A minibinder against a Clostridium methyltransferase

A loop tyrosine, partly covered by the binder's nonpolar side chains, marks the binding site on methylated-DNA--[protein]-cysteine S-methyltransferase, a DNA repair protein from Clostridium. The binder is a 66-residue design with two helices. All structures here are computed, and each binding outcome is a prediction drawn from a modelled interface, not a measurement.

Target sequence: MKKYIGYLDTDFGIIEIKGTKDYITHISFVEEIKEELENENIKLCKRELKEYLNGKRKKFTVKIEFLEGTEFRKKVWEEVYKIPYGETKTYKDIAKAIGNEKASRAVGGAINKNPICIIVGCHRVLGSNNKLIGYAYGLNLKKELLNIENKGALYE

Starting binder sequence: QNEEERKRLRLILFMNQRRPKYLRRKVAEMRSSGGMSPEDRARVAAMEAQAASLERQIAALKKKLQ

Folding the sequences together gives this model.
Amino acid sequence: MKKYIGYLDTDFGIIEIKGTKDYITHISFVEEIKEELENENIKLCKRELKEYLNGKRKKFTVKIEFLEGTEFRKKVWEEVYKIPYGETKTYKDIAKAIGNEKASRAVGGAINKNPICIIVGCHRVLGSNNKLIGYAYGLNLKKELLNIENKGALYE
Amino acid sequence: QNEEERKRLRLILFMNQRRPKYLRRKVAEMRSSGGMSPEDRARVAAMEAQAASLERQIAALKKKLQ
């Protein structure tokens, strides 16, 4: 399987984007730009991420695929992917949506392993009363992404 | 300590270290552009508070990673 990779250096950090011929499969923050091998999907993803981070894009058109992960994790990521731009859900909402209301802690674990950040909007999942519980890339980035999507809202 | 968690904390440190310089640059640009509205002053204060909070978080992360 041919693998493609690109990098986007942003004010928030360096973003690494990986994909196959037809799908984006990984988006993560990294410490280092390495050698790129881009196709049209990587280029599209870079453009759309840049537009989103500048507040000029609300919906992504690039196609994604979850290549790896347990059945439970994929269910969580699919539910998180459904959360619209500018909206939020709680960990309990996600647990209920996947049919296991008692799994809020396990949902948090799955969200922390989200392979496709930003597009799969794990920053949109909050604790009760809009509390910021955690985020794979730190609470400052979570706040920044939420502020892009809903200017003036306060998150604690 | 868990090497995976230390790697994650190093990444967060790297990302957080980039933000205060950016925020202070933005504040300087807003102040030098002339007349500031009450909304502009509130935004500057928020950015300055964010930069100070990040600097404390950076210091704490550095201690954890020493």
């Amino acid at each position: 399987m041919k693998k493609y990779i690109g990098y986007l250096d942003t004010d928030f950090g360096i973003i690494e984007i990986k994909g196959t011929k037809d799908y984006i499969t990984h988006i993560s923050f990294v410490e280092e730009i390495k050698e790129e091998l881009e196709n049209e999907n990587i280029k599209l993803c870079k453009r759309e991420l840049k537009e989103y981070l500048n507040g000029k894009r609300k919906k992504f058109t690039v196609k994604i695929e979850f290549l790896e992960g347990t059945e439970f994790r994929k269910k969580v990521w699919e539910e998180v992917y459904k959360i619209p731009y500018g909206e939020t859900k709680t960990y309990k909402d996600i647990a209920k949506a996947i049919g296991n209301e008692k799994a809020s802690r396990a949902v948090g674990g799955a969200i922390n392993k989200n392979p496709i950040c930003i597009i799969v909007g794990c920053h949109r999942v909050l604790g009760s009363n809009n509390k910021l519980i955690g985020y794979a890339y730190g609470l400052n980035l979570k706040k920044e992404l939420l502020n892009i999507e809903n200017k003036g809202a306060l998150y604690e | 300590q868990n090497e995976e968690e230390r790697k994650r904390l190093r990444l967060i440190l790297f990302m957080n270290q980039r933000r205060p310089k950016y925020l202070r640059r933005k504040v300087a640009e807003m102040r030098s552009s002339g007349g500031m509205s009450p909304e502009d002053r509130a935004r500057v204060a928020a950015m300055e508070a964010q930069a100070a909070s990040l600097e404390r978080q950076i210091a704490a992360l550095k201690k954890k990673l020493q």

At the start, helix 1 of the binder lays L11, I12 and M15 against that tyrosine, Y137, while binder R18 and R19 form salt bridges with target D9 and E144, respectively. Helix 2 meets target N140 and E144. Each variant is made from, and compared with, the template, meaning the best design so far.

(1) Should the binder carry R10→M/I12→N/L54→N, its predicted affinity holds steady. On helix 1, position 10 only grazes target E31 either way, and N12 keeps the isoleucine's contact with target Y137 but not G138. On helix 2, N54 largely gives up the packing on target N140. Binder N16 and S53 gain hydrogen bonds to N140, perhaps offsetting those lost from binder R8 to target A136 and from binder Q50 to target E144. The starting design remains the template.

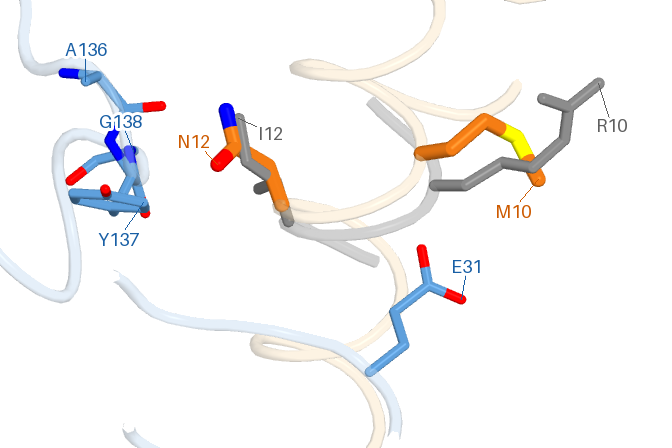
I12→N and R10→M near target E31, A136, Y137 and G138, with old side chains in gray, new ones in orange and target residues in blue. The close-ups each come from a single predicted structure, whose polar contacts are dashed; the description keeps to bonds found in a majority of the models.

(2) Bearing S53→N, the binder is predicted to bind with about the same strength. Neither small polar side chain makes a lasting target contact from this helix 2 position, and the mutation is not kept.

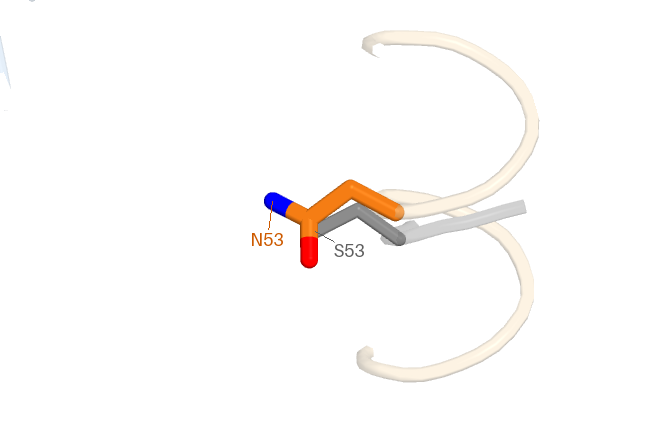
S53→N, with no target residue close enough to be drawn.

(3) Introduced into the binder, Y22→I improves the computed affinity. Both residues pack against target D11 from helix 1, so the contacts alone do not explain the gain. A compact, branched side chain may fit against this loop more easily than a phenol ring. This variant becomes the template.

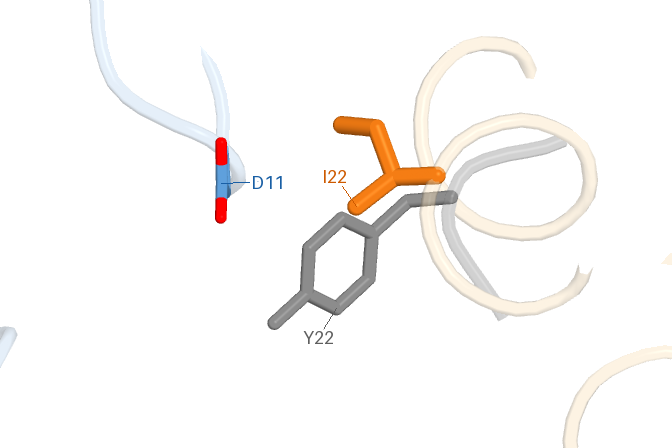
Y22→I beside target D11.

(4) After L11→Y, the binder shows a large loss in predicted affinity. The leucine on helix 1 nestles among target F29, V30 and Y137, whereas the tyrosine variant cannot be placed on the target with confidence. This hydrophobic patch probably lacks room for a larger, hydroxyl-bearing ring. L11 stays.

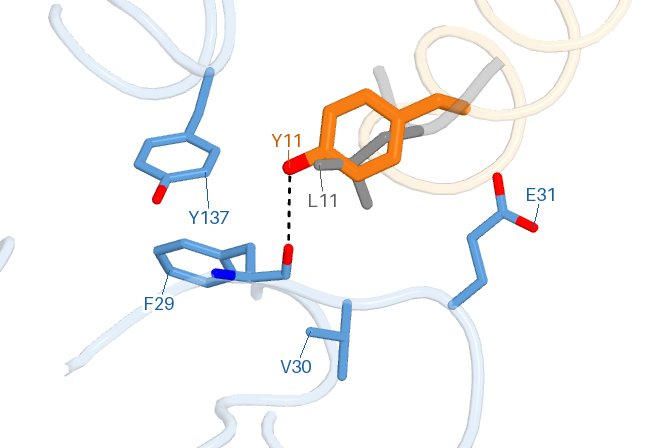
L11→Y with target F29, V30, E31 and Y137.

(5) Should I22→D be made, recognition of the target is expected to deteriorate. The isoleucine rests on target D11, but the aspartate finds no stable partner. Lost packing and repulsion between the carboxylates are plausible causes, and the template keeps I22.

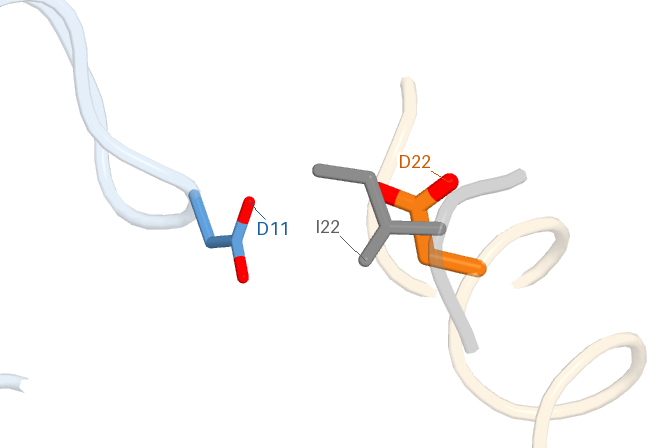
I22→D beside target D11.

(6) Should the binder carry R43→E, its modelled affinity stays about level. The arginine on helix 2 has no persistent target contact, while the glutamate forms a salt bridge with target K151. An ion pair at the rim of a site may gain little over the same charges solvated by water. The mutation is not adopted.

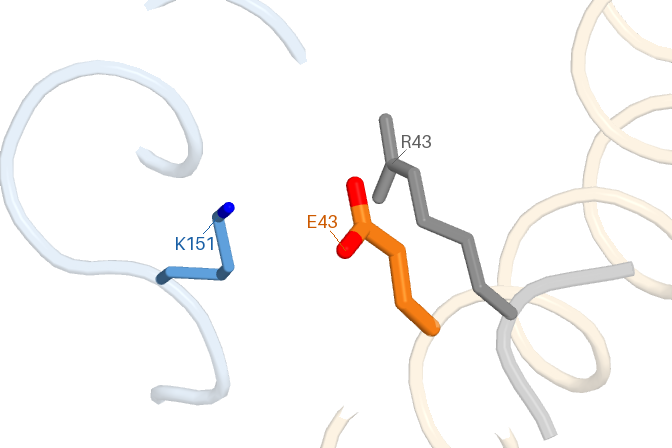
R43→E beside target K151.

(7) Bearing Q50→I/L54→H/Q57→E, the binder is predicted to bind more strongly. All three lie on helix 2. I50 packs against target E144 where the glutamine made a hydrogen bond, and H54 supplies a new hydrogen bond to E144 while preserving the leucine's packing on target N140. Position 57 still only brushes N140. On helix 1, N16 gains a hydrogen bond to N140, R19 gains packing on target D11 and a hydrogen bond to its backbone, and M15 leaves target Y137. Combining nonpolar and polar contacts around E144 may help, although no single mutation can be credited. All three join I22 in the template.

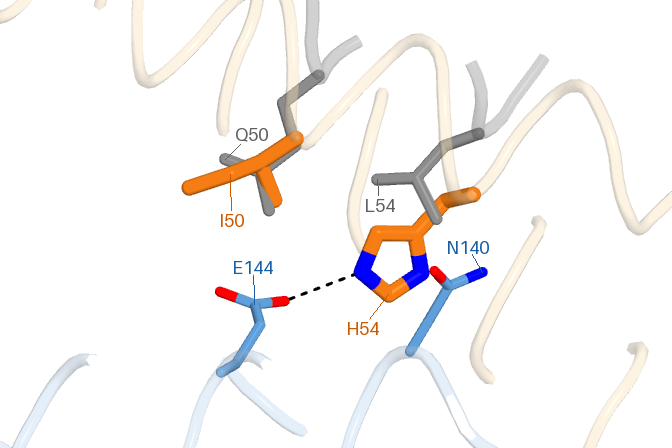
Q50→I and L54→H with target N140 and E144.

(8) Introduced into the binder, R19→H severely compromises the predicted affinity. From helix 1, histidine still packs on target D11, F12 and E144, but the salt bridge to E144 becomes a hydrogen bond and the bond to the D11 backbone disappears. Binder E4 also loses its salt bridge with target K113. Histidine, shorter and mostly uncharged, seems unable to link the target's loop and helix as arginine does. R19 is retained.

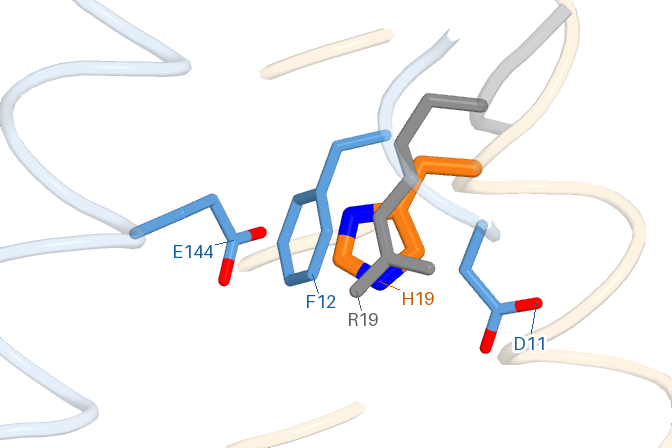
R19→H with target D11, F12 and E144.

(9) After A49→S, the binder is roughly on a par with the template in computed affinity. The alanine on helix 2 scarcely reaches target E156 and the serine holds no contact, so little appears to be at stake here. The template is unchanged.

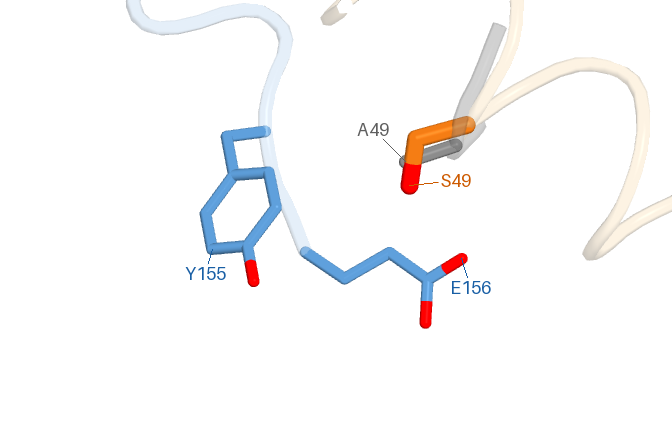
A49→S near target Y155 and E156.

(10) Should I12→Q/R19→H/M47→S be made, recognition is predicted to deteriorate sharply. Q12 only skims target Y137 and G138, where isoleucine packs, and H19 again lacks the salt bridge to target E144 and the bond to the D11 backbone. Position 47 on helix 2 goes from no stable contact to a faint one with target N147. Binder M15, R18 and A46 gain packing, while E4 and R8 lose polar contacts. R19→H is very costly alone and could account for the result. None of the mutations is kept.

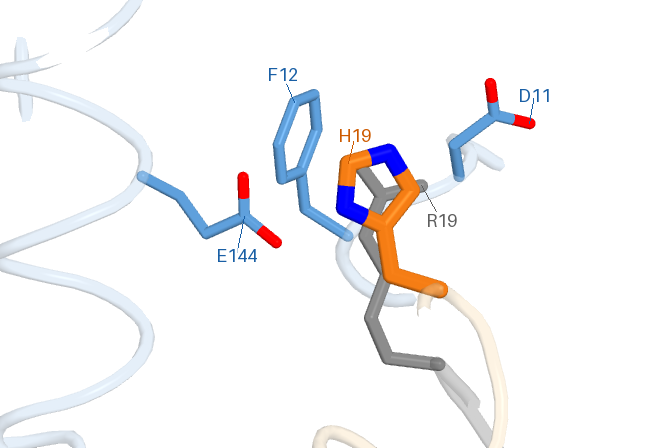
R19→H in this variant, with target D11, F12 and E144.

(11) Should the binder carry A42→R, its expected affinity is essentially unchanged. Neither residue engages the target from this part of helix 2. The salt bridge from binder E4 to target K113 lapses without evident cost, which suggests that its loss is not what harms the R19→H variants. The template keeps A42.

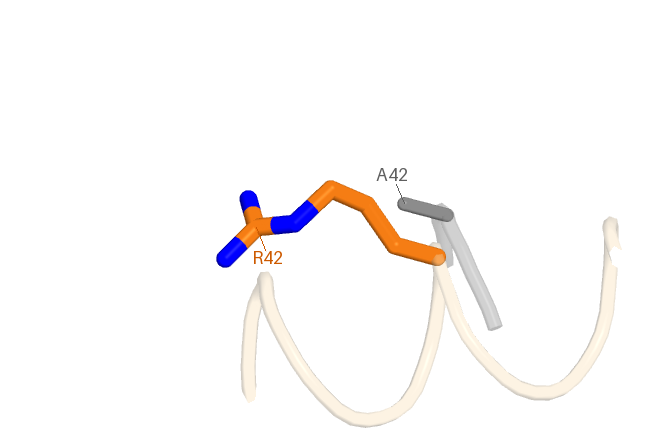
A42→R, with no target residue near enough to be shown.

(12) Bearing N16→L, the binder is predicted to bind less strongly. The asparagine on helix 1 forms a hydrogen bond with target N140, whereas leucine can only lean against it. The backbone of binder S53 also loses its bond to N140, and binder R19 its packing on target D11, although M15, R18 and H54 gain packing. The amide of N140 appears to prefer a polar partner at position 16, and N16 stays.

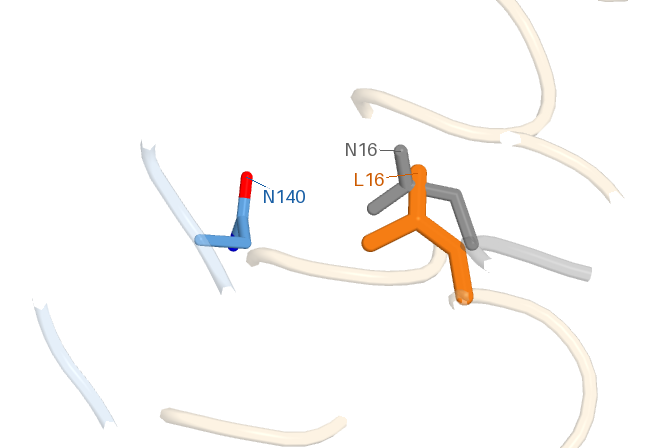
N16→L beside target N140.

(13) Introduced together, I12→Q/I22→Y/E55→T lower the modelled affinity. Q12 packs on target Y137 and G138 as isoleucine does, Y22 still meets target D11, and position 55 on helix 2 stays clear of the target. Binder R8 loses its hydrogen bond to the backbone of target A136, while binder M15 regains Y137. Undoing the favorable mutation of variant 3 probably contributes, but the effect of Q12 cannot be separated out. The template stands.

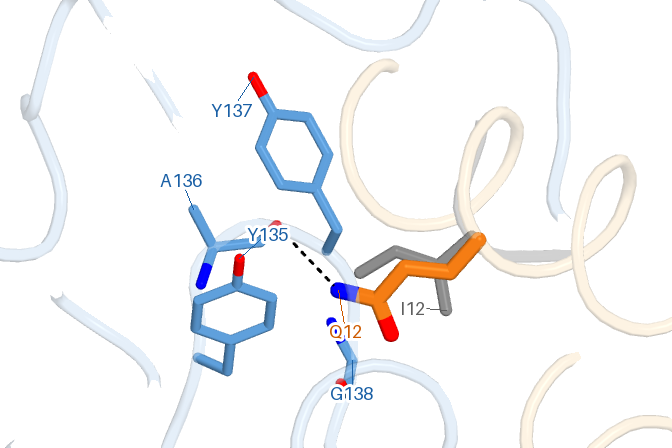
I12→Q with target Y135, A136, Y137 and G138.

(14) After R19→H/I22→Y/E39→L, the binder shows a steep drop in predicted affinity. H19 lets go of target D11 and trades the salt bridge with target E144 for a hydrogen bond. Position 22 still packs on D11, and position 39 on helix 2 has no lasting contact in either form. Binder K26 loses the salt bridge it makes with D11 in the template, and binder H54 packs on E144 instead of hydrogen bonding to it. The changes at 19 and 22 are the likely causes, given variants 8 and 3. Nothing is carried forward.

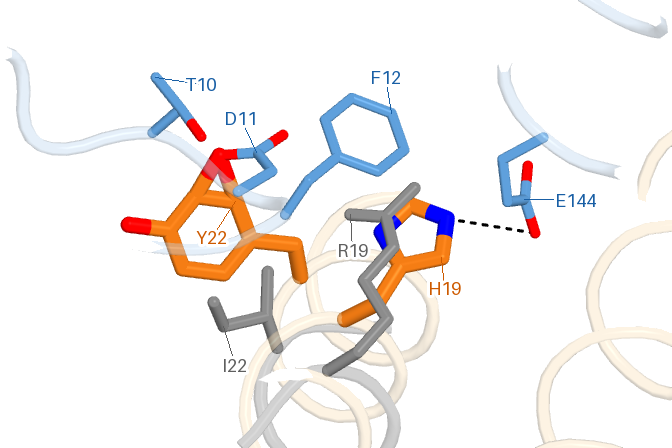
R19→H and I22→Y with target T10, D11, F12 and E144.

(15) Should F14→Y/M15→I/H54→Q be made, recognition is expected to worsen greatly. On helix 1, Y14 keeps the contact with target E31 but loses target I14, while I15 retains target F29 and L141 and adds Y137. Q54 reproduces the histidine's contacts with target N140 and E144. Binder N16 and the S53 backbone lose their hydrogen bonds to N140, although A46 and I50 gain packing. A β-branched residue in place of flexible methionine might shift how the helix sits, but the cause is not isolated. The variant is set aside.

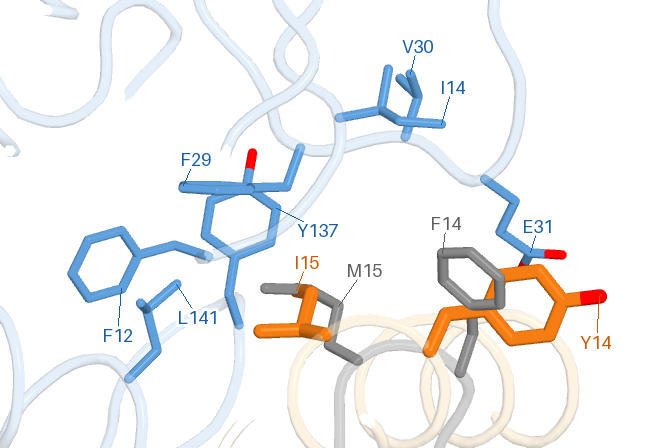
M15→I and F14→Y with target F12, I14, F29, V30, E31, Y137 and L141.

(16) Should the binder carry S53→L, its computed affinity holds steady. In the current template, S53 forms hydrogen bonds with target N140 through both backbone and side chain. Leucine keeps the backbone bond and replaces the other with packing, apparently an even trade. S53 remains.

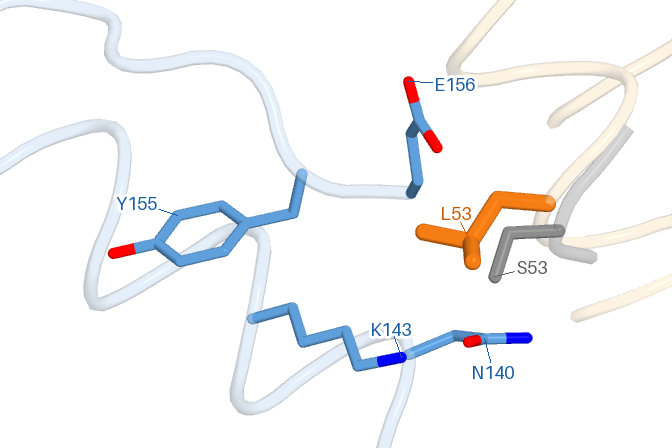
S53→L with target N140, K143, Y155 and E156.

(17) Bearing R10→Y/I22→K/K26→Y, the binder is predicted to bind far less strongly. All three are on helix 1, where position 10 remains at the fringe of target E31. K22 keeps the packing on target D11 and adds a salt bridge, while Y26 forfeits the one that K26 makes. Binder R19 exchanges its bond to the D11 backbone for a salt bridge with that residue. Charge pairing at D11 thus survives, so the loss may reflect the altered hold of R19 or the removal of I22 or K26. The template is retained.

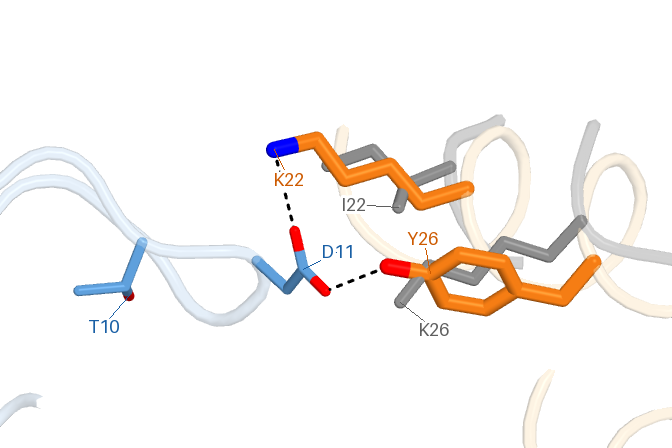
I22→K and K26→Y with target T10 and D11.

(18) Introduced into the binder, S53→D roughly conserves the predicted affinity. Aspartate loses the serine's side-chain hydrogen bond to target N140 but keeps the backbone one. Together with the asparagine and leucine variants, this suggests that the side chain at 53 matters little. The mutation is not taken up.

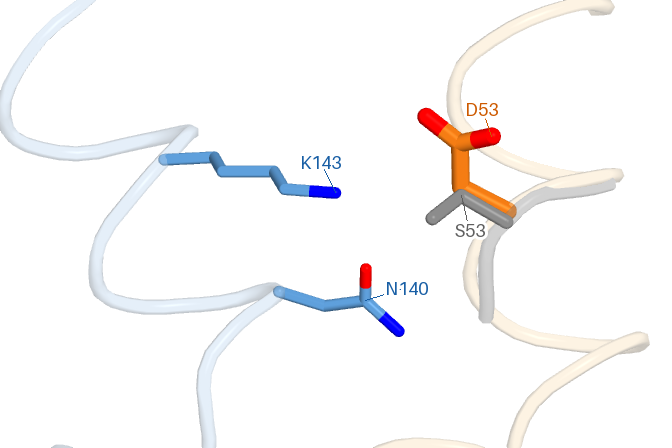
S53→D with target N140 and K143.

(19) After F14→H, the binder shows near parity with the template in modelled affinity. Histidine stays against target E31 and loses the phenylalanine's contact with target I14. The same lost contact is therefore unlikely to explain variant 15 by itself. The template keeps F14.

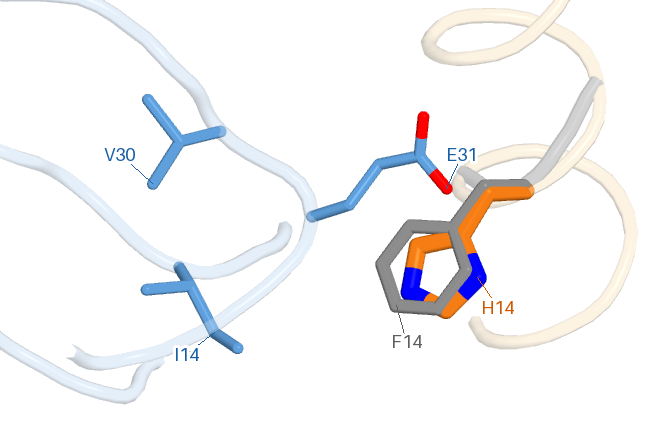
F14→H with target I14, V30 and E31.

The best design overall is variant 7, which carries Y22→I/Q50→I/L54→H/Q57→E relative to the start. Its interface is modelled with confidence, and it is predicted to bind far better than the starting design.

Final binder sequence: QNEEERKRLRLILFMNQRRPKILRRKVAEMRSSGGMSPEDRARVAAMEAIAASHEREIAALKKKLQ

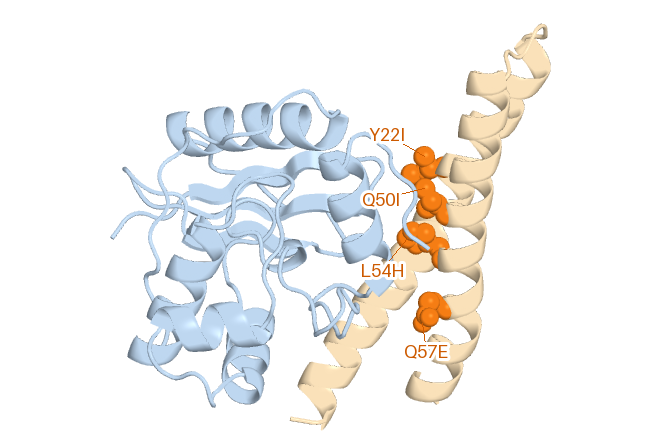
The final complex, with the target in pale blue, the binder in pale orange and side chains that differ from the start as orange spheres.

The predictions favor a binder whose first helix brings nonpolar side chains at 11, 12 and 15 to the target patch around F29, V30, Y137 and L141, with leucine at 11. Along the target's acidic loop they favor arginine at 19, spanning the D11 backbone and E144, and isoleucine at 22, with binder R18 and K26 pairing with target D9 and D11. Around target N140 and E144 they favor a hydrogen-bonding asparagine at 16 and the combination of I50, H54 and E57, whose benefit is seen only as a set.

The binder mutations to avoid, by the same predictions, are tyrosine at 11, histidine at 19, leucine at 16, and aspartate or tyrosine at 22, along with the combinations F14→Y/M15→I/H54→Q and R10→Y/I22→K/K26→Y. Position 14 accepts histidine, and positions 42, 43, 49 and 53 tolerate the substitutions tried, but none of these, even one adding a salt bridge at the rim, brings a clear predicted gain.